Mutating a nanobody against a bacterial DUF4325 protein

The target was a bacterial protein containing a DUF4325 domain. The site addressed by the binder, a nanobody (VHH), was a mostly helical surface with a short stretch of loop, where acidic side chains lay among glutamines, aromatic rings and aliphatic groups.

Target sequence: MVIKITDHVTRCHTNNDGEKIFNLIKPLIDKGNKVELSFNGIDSITSSFVNSAFIELLQYFEFSHIRSRLNFISTNKSINQIIRKRFKFETEDRQKLELREAI

Starting nanobody sequence: QVQLVESGGGLVQAGGSLRLSCAASGSTSNTRLMGWYRQAPGKQRELVATISTTGSTYYADSVKGRFTISRDNAKNTVYLQMNSLKPEDTAVYYCRHRTRVGLGFIDYWGQGTQVTVSS

Backbone model:
């Protein structure tokens, strides 16, 4: 199923913008639906948006589960880089930092 | 800091049942996603089941309908009821608790408990 981000928010800038998207997609992922999020009409996004919309999903689902259910379409290089960097840090880099401090 | 202790593993005949438990101690107030993973010899560790703070569950296809995950938040404990066990379920089972840290998380892992299903 395809969800157009611009049908629900005008920009992807604030935590509140991201929370609206989270509230749409989290229940669908819970049910096992595949979700395609279209960034058509969106040229840029912020880390604040990504954190509240997508990173918050890690509190409820494994990253492999999110990756198998959630696809981003009609993106650009900048959007992909921000999303990829935020997920990589939270699923990989943070773990390495915490392990280093525990030693 | 969270310490996890698994119990309930063992040897069982095919078709039998086992109940795994994993109790957490330490700083448990931020625990969010609990789960079970397993690793058979020569294979990668794989996800078996998860349960969120709101009770939403996920099961790998290979265990759906046979395994049930549950949690007791007051005891910071997660359970895996394993029914209709098959030899291919033989593995070391690891409990994992995901703890919120700011915008992210830290995963804590147990030491593992062996489950062996004989034919």
């Amino acid at each position: 199923m395809v969800i157009k981000i611009t049908d629900h928010v005008t920009r992807c800038h604030t935590n509140n913008d991201g929370e609206k998207i989270f509230n749409l997609i989290k229940p669908l992922i819970d049910k096992g639906n595949k979700v395609e999020l279209s960034f058509n009409g969106i040229d840029s996004i912020t880390s604040s948006f990504v954190n509240s919309a997508f990173i918050e999903l890690l509190q409820y689902f494994e990253f492999s589960h999110i990756r198998s259910r959630l696809n981003f379409i009609s993106t650009n290089k900048s959007i992909n880089q921000i999303i990829r960097k935020r997920f990589k840090f939270e699923t990989e880099d943070r773990q390495k930092l915490e392990l280093r401090e525990a030693i | 800091q969270v310490q996890l202790v698994e119990s309930g593993g063992g040897l069982v005949q095919a078709g039998g049942s086992l109940r795994l438990s994993c109790a957490a101690s330490g700083s448990t107030s931020n625990t969010r996603l609990m789960g079970w993973y397993r690793q058979a010899p020569g294979k990668q560790r794989e996800l078996v089941a998860t349960i969120s703070t709101t009770g939403s569950t996920y099961y790998a296809d290979s265990v759906k309908g046979r395994f049930t995950i549950s949690r007791d938040n007051a005891k910071n404990t997660v359970y895996l009821q394993m029914n209709s066990l098959k030899p291919e379920d033989t593995a070391v089972y690891y409990c994992r608790h995901r703890t919120r840290v700011g915008l992210g998380f830290i995963d804590y892992w147990g030491q593992g408990t062996q489950v062996t299903v004989s034919s």

Nothing was measured experimentally: all structures and binding effects were predicted by computation. Residues are numbered sequentially along each chain, not by an antibody scheme, and belong to the nanobody unless assigned to the target.

In the starting complex, Arg32 and Leu33 of CDR1 rested on target residues Gln59 to Phe61, and Ser56 of CDR2 formed a hydrogen bond with target Asp30. In CDR3, Arg96 and Arg98 paired with target Glu62 and Arg100 with target Glu56, while Phe105, Ile106 and Asp107 lay along the target's helical stretch from Glu90 to Glu98. Each variant was made from, and compared with, the best design so far, called the template.

The first variant carried p.Thr50Arg in CDR2 and was favored by the calculation. Threonine had only grazed target Glu62, whereas the longer arginine came within reach of target Tyr60, Phe61 and Glu62, although still loosely. Elsewhere, Phe105 gained packing against target Ile55 and Gln59, while Tyr58 left target His65, and Arg100 and Gly104 lost contacts with target Gln59. A positive charge near the glutamate may have helped, but no salt bridge from Arg50 was evident. This variant became the template.

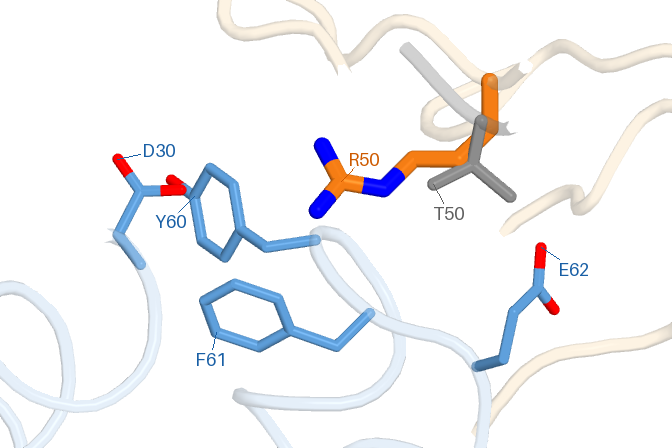
The p.Thr50Arg mutation, with the old side chain in gray, the new one in orange, and target Asp30, Tyr60, Phe61 and Glu62 in blue. Throughout, dashed lines are the polar contacts of just the one model drawn; the discussion ignores those that don't recur across predictions.

With p.Leu33Tyr in CDR1, the nanobody was predicted to bind much more weakly. Leucine had lain against the rings of target Tyr60 and Phe61. Tyrosine touched target Gln59, Tyr60 and Glu62 and hydrogen-bonded to the glutamate, but gave up target Phe61. Ser52 also parted from target Tyr60, and Ser56 from target Asp30. The larger ring probably disturbed the neighboring fit at a cost that its new hydrogen bond could not repay.

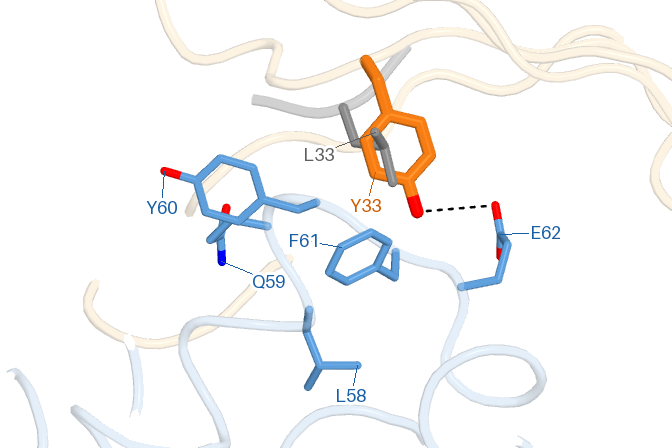
The p.Leu33Tyr mutation beside target Gln59, Tyr60, Phe61 and Glu62.

In CDR3, p.Arg100Tyr came out far behind in the prediction. Arginine had formed a salt bridge with target Glu56, which a neutral tyrosine cannot reproduce. The variant could not be placed reliably on the target, so its contacts were unknown, but loss of the charge pair was a plausible cause.

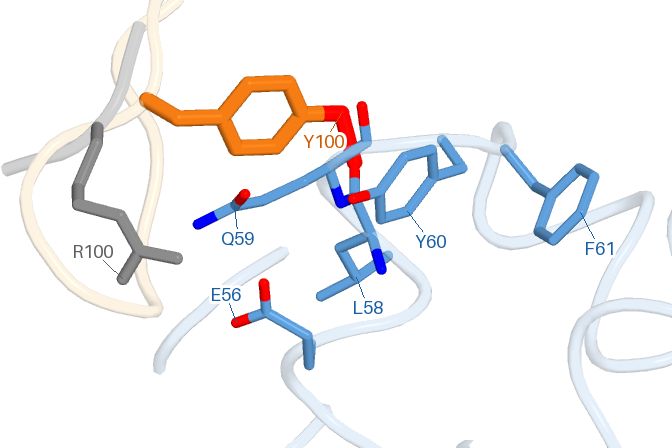
The p.Arg100Tyr mutation with target Glu56, Gln59 and Tyr60.

At the same position, p.Arg100Phe was strongly disfavored by the calculation. Phenylalanine offers a carboxylate neither a positive charge nor a side-chain hydrogen bond donor, and again no dependable binding arrangement emerged. With or without a hydroxyl, an aromatic ring appeared to be a poor substitute for arginine opposite target Glu56.

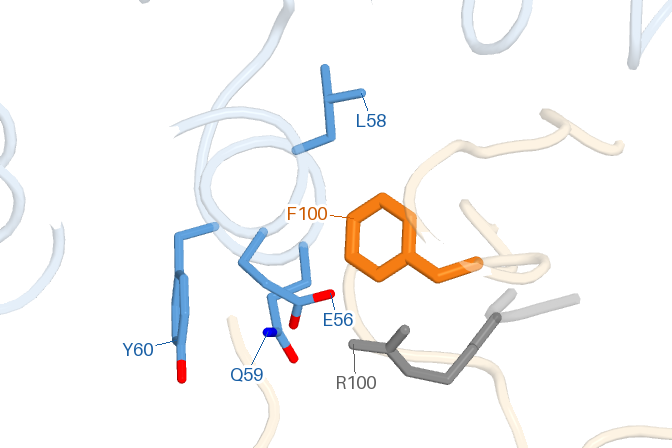
The p.Arg100Phe mutation, laid onto the template's pose, near target Glu56, Gln59 and Tyr60.

The mutation p.Tyr108Trp, at the end of CDR3, left the prediction essentially unchanged. Tyrosine had only brushed target Glu98, and tryptophan found no lasting partner. The position seemed too peripheral for a larger ring to matter, and the template kept Tyr108.

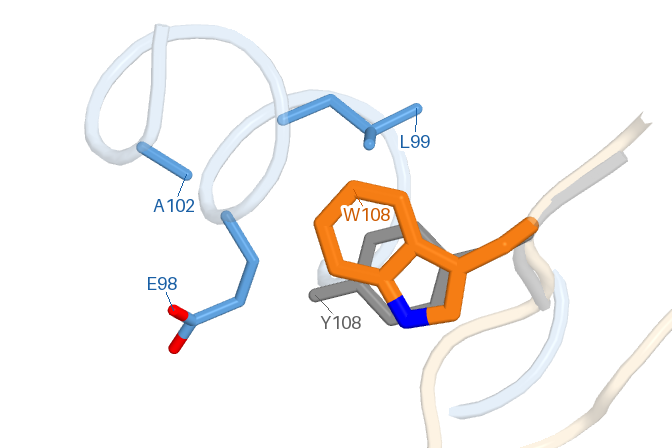
The p.Tyr108Trp mutation with target Glu98, Leu99 and Ala102.

Combining p.Arg96Trp with p.Tyr108His made the nanobody far less likely to bind, by the model. The complex was too uncertain for new contacts to be assigned. A bulky neutral ring had replaced the arginine that paired with target Glu62, which seemed a likelier cause than the change at the marginal position 108. Neither mutation was tested alone, however.

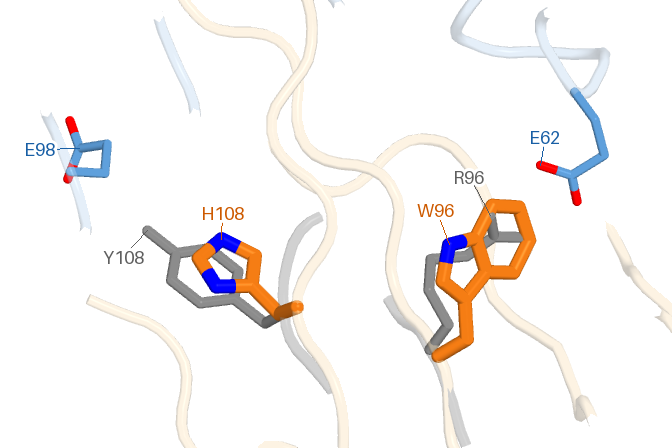
The p.Arg96Trp and p.Tyr108His mutations, laid onto the template's pose, with target Glu62 and Glu98.

The next variant, p.Ile106Asn in CDR3, fell far behind the template in the prediction. Isoleucine had nestled against target Arg94, Gln95 and Glu98, whereas asparagine scarcely reached even the glutamate. Arg98 also lost its hydrogen bond to the backbone of target Phe61. Arginine, glutamine and glutamate have polar tips, but their methylene groups can form a nonpolar surface, and this probably suited isoleucine better than a short amide.

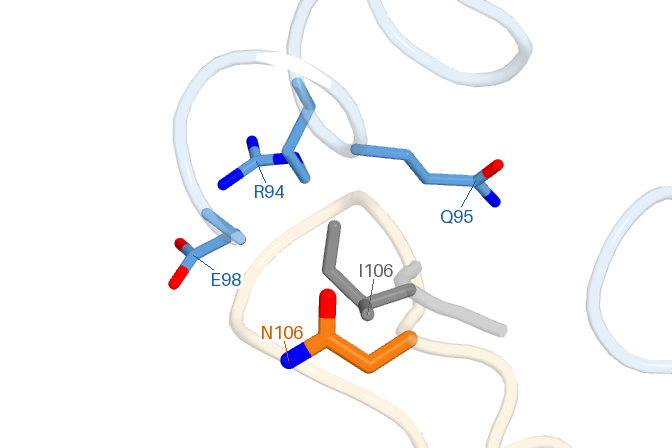
The p.Ile106Asn mutation beside target Arg94, Gln95 and Glu98.

One residue earlier, p.Phe105Tyr gave a nanobody that was predicted to bind more tightly. In the template, phenylalanine had contacted target Ile55, Leu58 and Gln59. Tyrosine kept target Leu58 and leaned on target Gln95, to which its backbone also formed a hydrogen bond. Meanwhile, Arg50 settled against target Phe61 and made a salt bridge with target Glu62, and Arg100 regained target Gln59. In exchange, Tyr37 and Arg98 lost their polar bonds to target Glu62, and Ser52 left target Tyr60. The added hydroxyl had no evident partner, so the benefit may have come from this wider adjustment. The new template carried Arg50 and Tyr105.

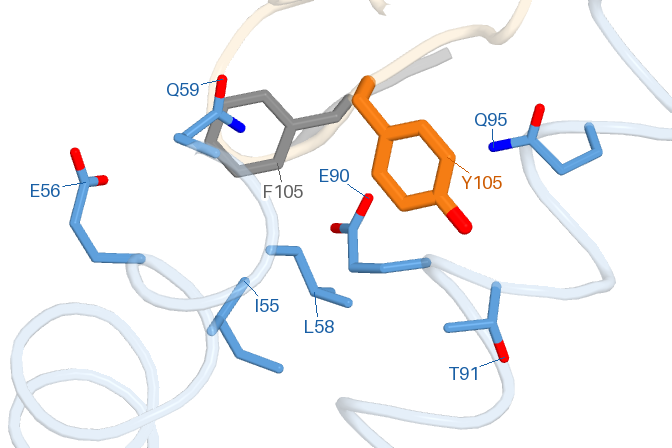
The p.Phe105Tyr mutation among target Ile55, Leu58, Gln59, Thr91 and Gln95.

The pair p.Arg32His and p.Arg100Val, in CDR1 and CDR3, was heavily disfavored by the calculation. Both arginines had rested on target Gln59, and Arg100 had also supplied the salt bridge to target Glu56. With the shorter side chains, the model found no trustworthy placement. This agreed with the earlier results at position 100, but left the separate effect of His32 unknown.

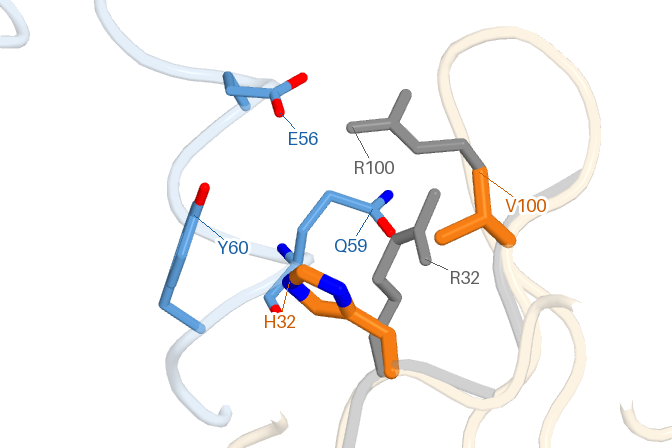
The p.Arg32His and p.Arg100Val mutations, laid onto the template's pose, with target Glu56, Gln59 and Tyr60.

A variant bearing p.Gly104Pro and p.Ile106Pro was much less likely to bind, by the model. In the template, the backbone of Gly104 was again hydrogen-bonded to target Gln59, and Ile106 lay against target Arg94, Gln95 and Glu98. No reliable complex was obtained for the variant. Proline restricts the backbone and lacks an amide hydrogen, so either mutation, or both, could have distorted CDR3.

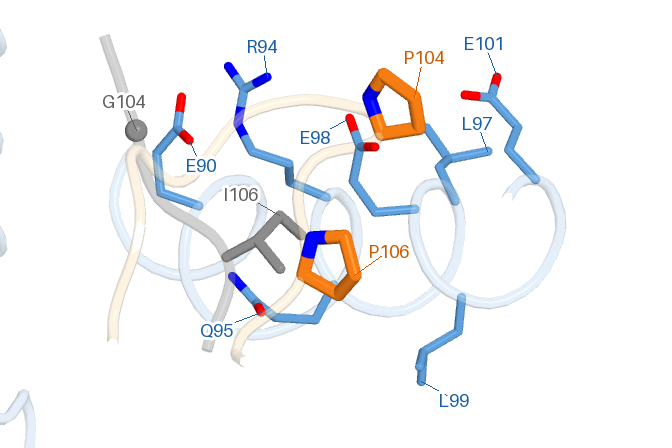
The p.Gly104Pro and p.Ile106Pro mutations, laid onto the template's pose, near target Glu90, Arg94, Gln95 and Glu98.

In CDR2, p.Ser56Asn was predicted to weaken binding. Asparagine formed a hydrogen bond with target Asp30, just as serine had, so the contacts did not explain the difference. Ser56 was retained.

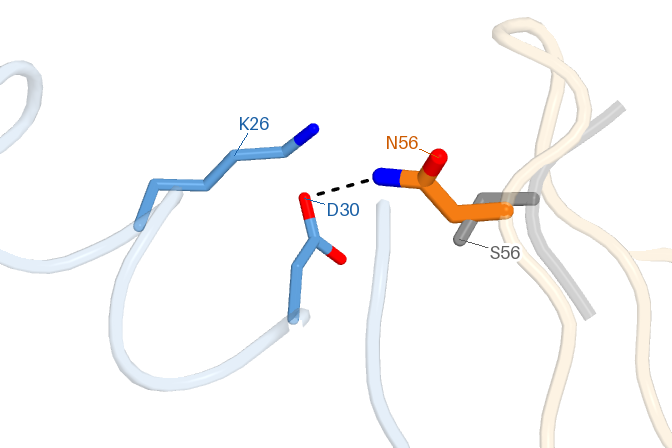
The p.Ser56Asn mutation with target Lys26 and Asp30.

The CDR3 mutations p.Leu103Val and p.Ile106Leu together came out ahead in the prediction. Leu103 had skimmed target Asn51, Ile55, Gln59 and Arg86, whereas the smaller valine sat firmly against target Asn51. Leu106 preserved the packing of isoleucine against target Arg94, Gln95 and Glu98. Both mutations altered shape while keeping aliphatic character, which may have improved the fit, although neither could be credited alone. Both entered the template.

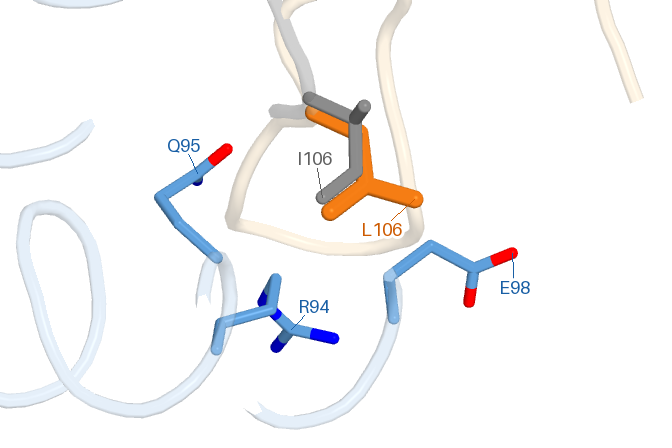
The p.Ile106Leu mutation beside target Arg94, Gln95 and Glu98.

On this template, p.Tyr105Trp was predicted to bind far more weakly. Tyrosine had packed against target Leu58, Thr91 and Gln95. Tryptophan kept these partners and added target Glu90, but lacked the backbone hydrogen bond to target Gln95. Although Tyr37 recovered its bond to target Glu62, both Leu33 and Arg50 lost their packing against target Phe61. The bulkier ring seemed to gain local contact at the expense of the fit elsewhere.

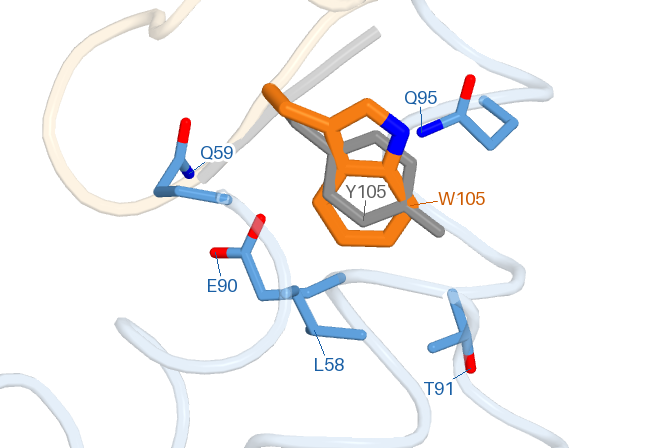
The p.Tyr105Trp mutation among target Leu58, Glu90, Thr91 and Gln95.

When p.Ser56Met was combined with p.Leu106Lys, the calculation disfavored the result. Methionine touched target Asp30 without the hydrogen bond that serine had made. Lysine formed a salt bridge with target Glu98 but abandoned target Arg94 and Gln95. In addition, Tyr105 left target Thr91, and the backbone of Asp107 lost its bond to target Gln95. The new charge pair apparently did not offset these losses, though the share of each mutation was unresolved.

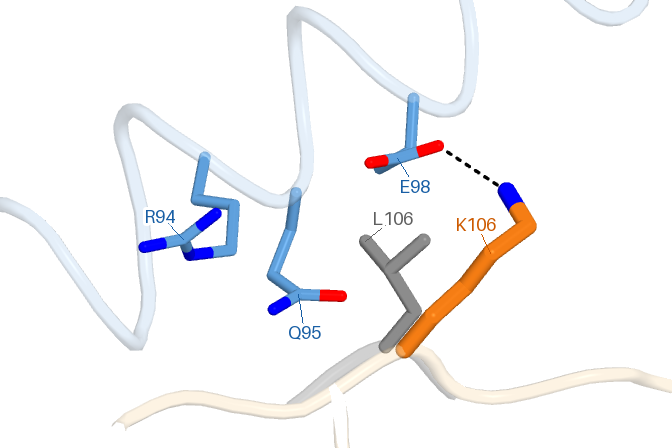
The p.Leu106Lys mutation with target Arg94, Gln95 and Glu98.

The single mutation p.Gly104Gln made binding far less likely, by the model. Glycine had bonded through its backbone to target Gln59, and the glutamine variant had no well-defined position on the target. Glycine fits tight spaces and adopts backbone angles that other residues resist. Either property could account for this result and would be consistent with the earlier proline variant.

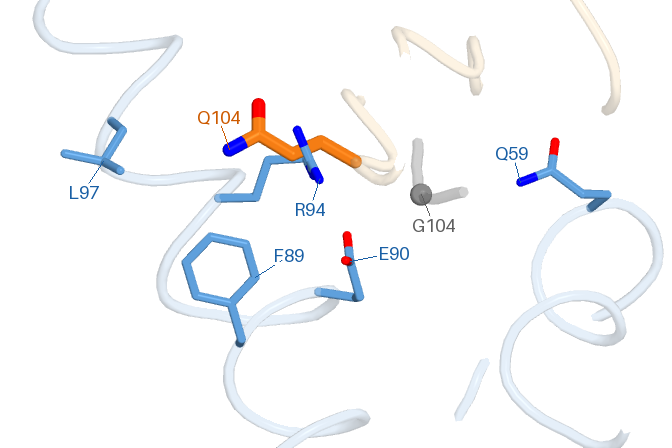
The p.Gly104Gln mutation, laid onto the template's pose, near target Gln59, Phe89, Glu90 and Arg94.

With p.Leu106Ser, the nanobody came out behind in the prediction. Serine made a hydrogen bond to target Glu98 in place of leucine's broad packing against target Arg94, Gln95 and Glu98. Val103 also lost target Asn51, and Asp107 its backbone bond to target Gln95. Taken with the asparagine and lysine variants, this suggested that nonpolar packing mattered more here than a polar link to the glutamate.

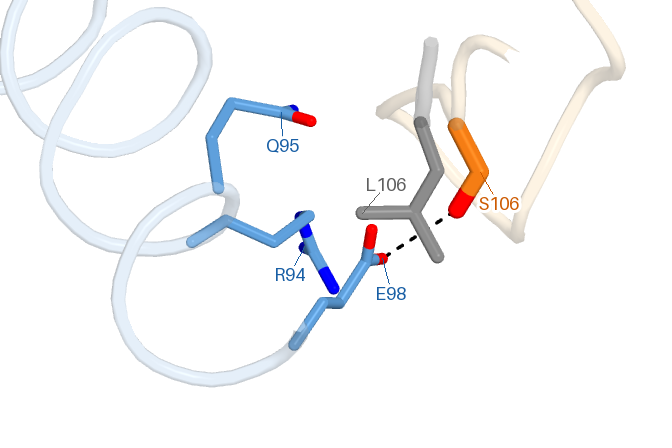
The p.Leu106Ser mutation beside target Arg94, Gln95 and Glu98.

The variant with p.Arg100Lys and p.Tyr105Asn was strongly disfavored by the calculation, and its contacts could not be established. Lysine retained the positive charge that had faced target Glu56, but with less reach and no guanidinium group. Asparagine removed the ring that had lain against target Leu58, Thr91 and Gln95. Because the mutations came together, the result did not show whether lysine alone would have been tolerated.

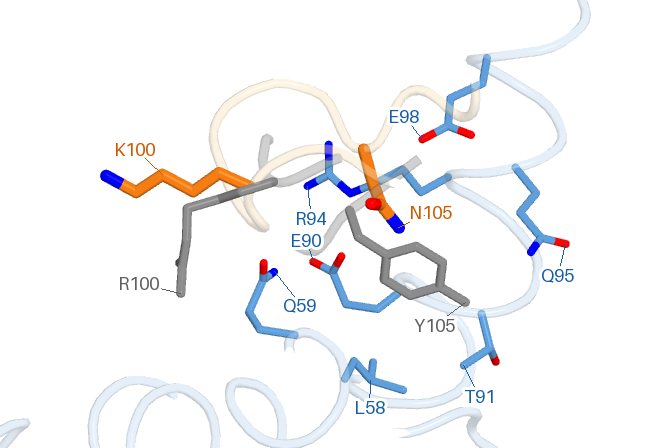
The p.Arg100Lys and p.Tyr105Asn mutations with target Leu58, Gln59, Thr91 and Gln95.

The best design overall therefore carried p.Thr50Arg, p.Leu103Val, p.Phe105Tyr and p.Ile106Leu. It came out far ahead of the starting nanobody in the prediction, and its interface was modelled with confidence.

Final nanobody sequence: QVQLVESGGGLVQAGGSLRLSCAASGSTSNTRLMGWYRQAPGKQRELVARISTTGSTYYADSVKGRFTISRDNAKNTVYLQMNSLKPEDTAVYYCRHRTRVGVGYLDYWGQGTQVTVSS

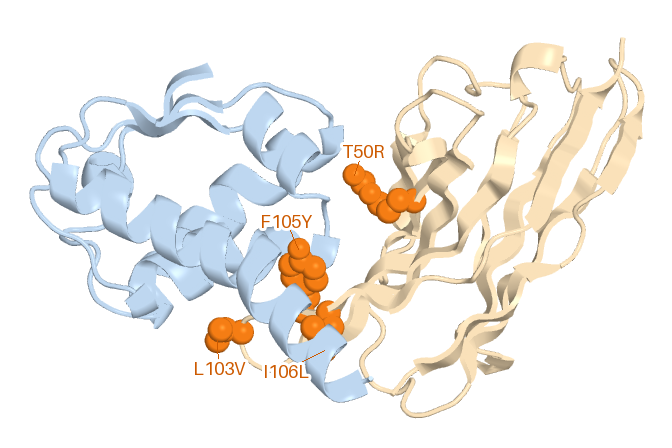
The whole final complex, with the target in pale blue, the nanobody in pale orange and the side chains that differ from the start as orange spheres.

Against this target, the predictions favored a binder that met the acidic residues with arginines: Arg50 and Arg96 at target Glu62, and Arg100 at target Glu56. Around these, Arg32 and a moderately sized Leu33 covered target Gln59 to Phe61, Arg98 bonded to the target backbone, and a small Ser56 served target Asp30. Further along CDR3, the preferred pattern was a compact aliphatic residue at 103, glycine at 104, tyrosine at 105, and leucine or isoleucine at 106, with backbone hydrogen bonds to target Gln59 and Gln95.

The predictions argued against aromatic replacements for Arg100, added bulk at 33 or beyond tyrosine at 105, replacement of Gly104, and polar side chains at 106. A new hydrogen bond or salt bridge did not bring a predicted gain at 33 or 106, where it came at the cost of established nonpolar packing.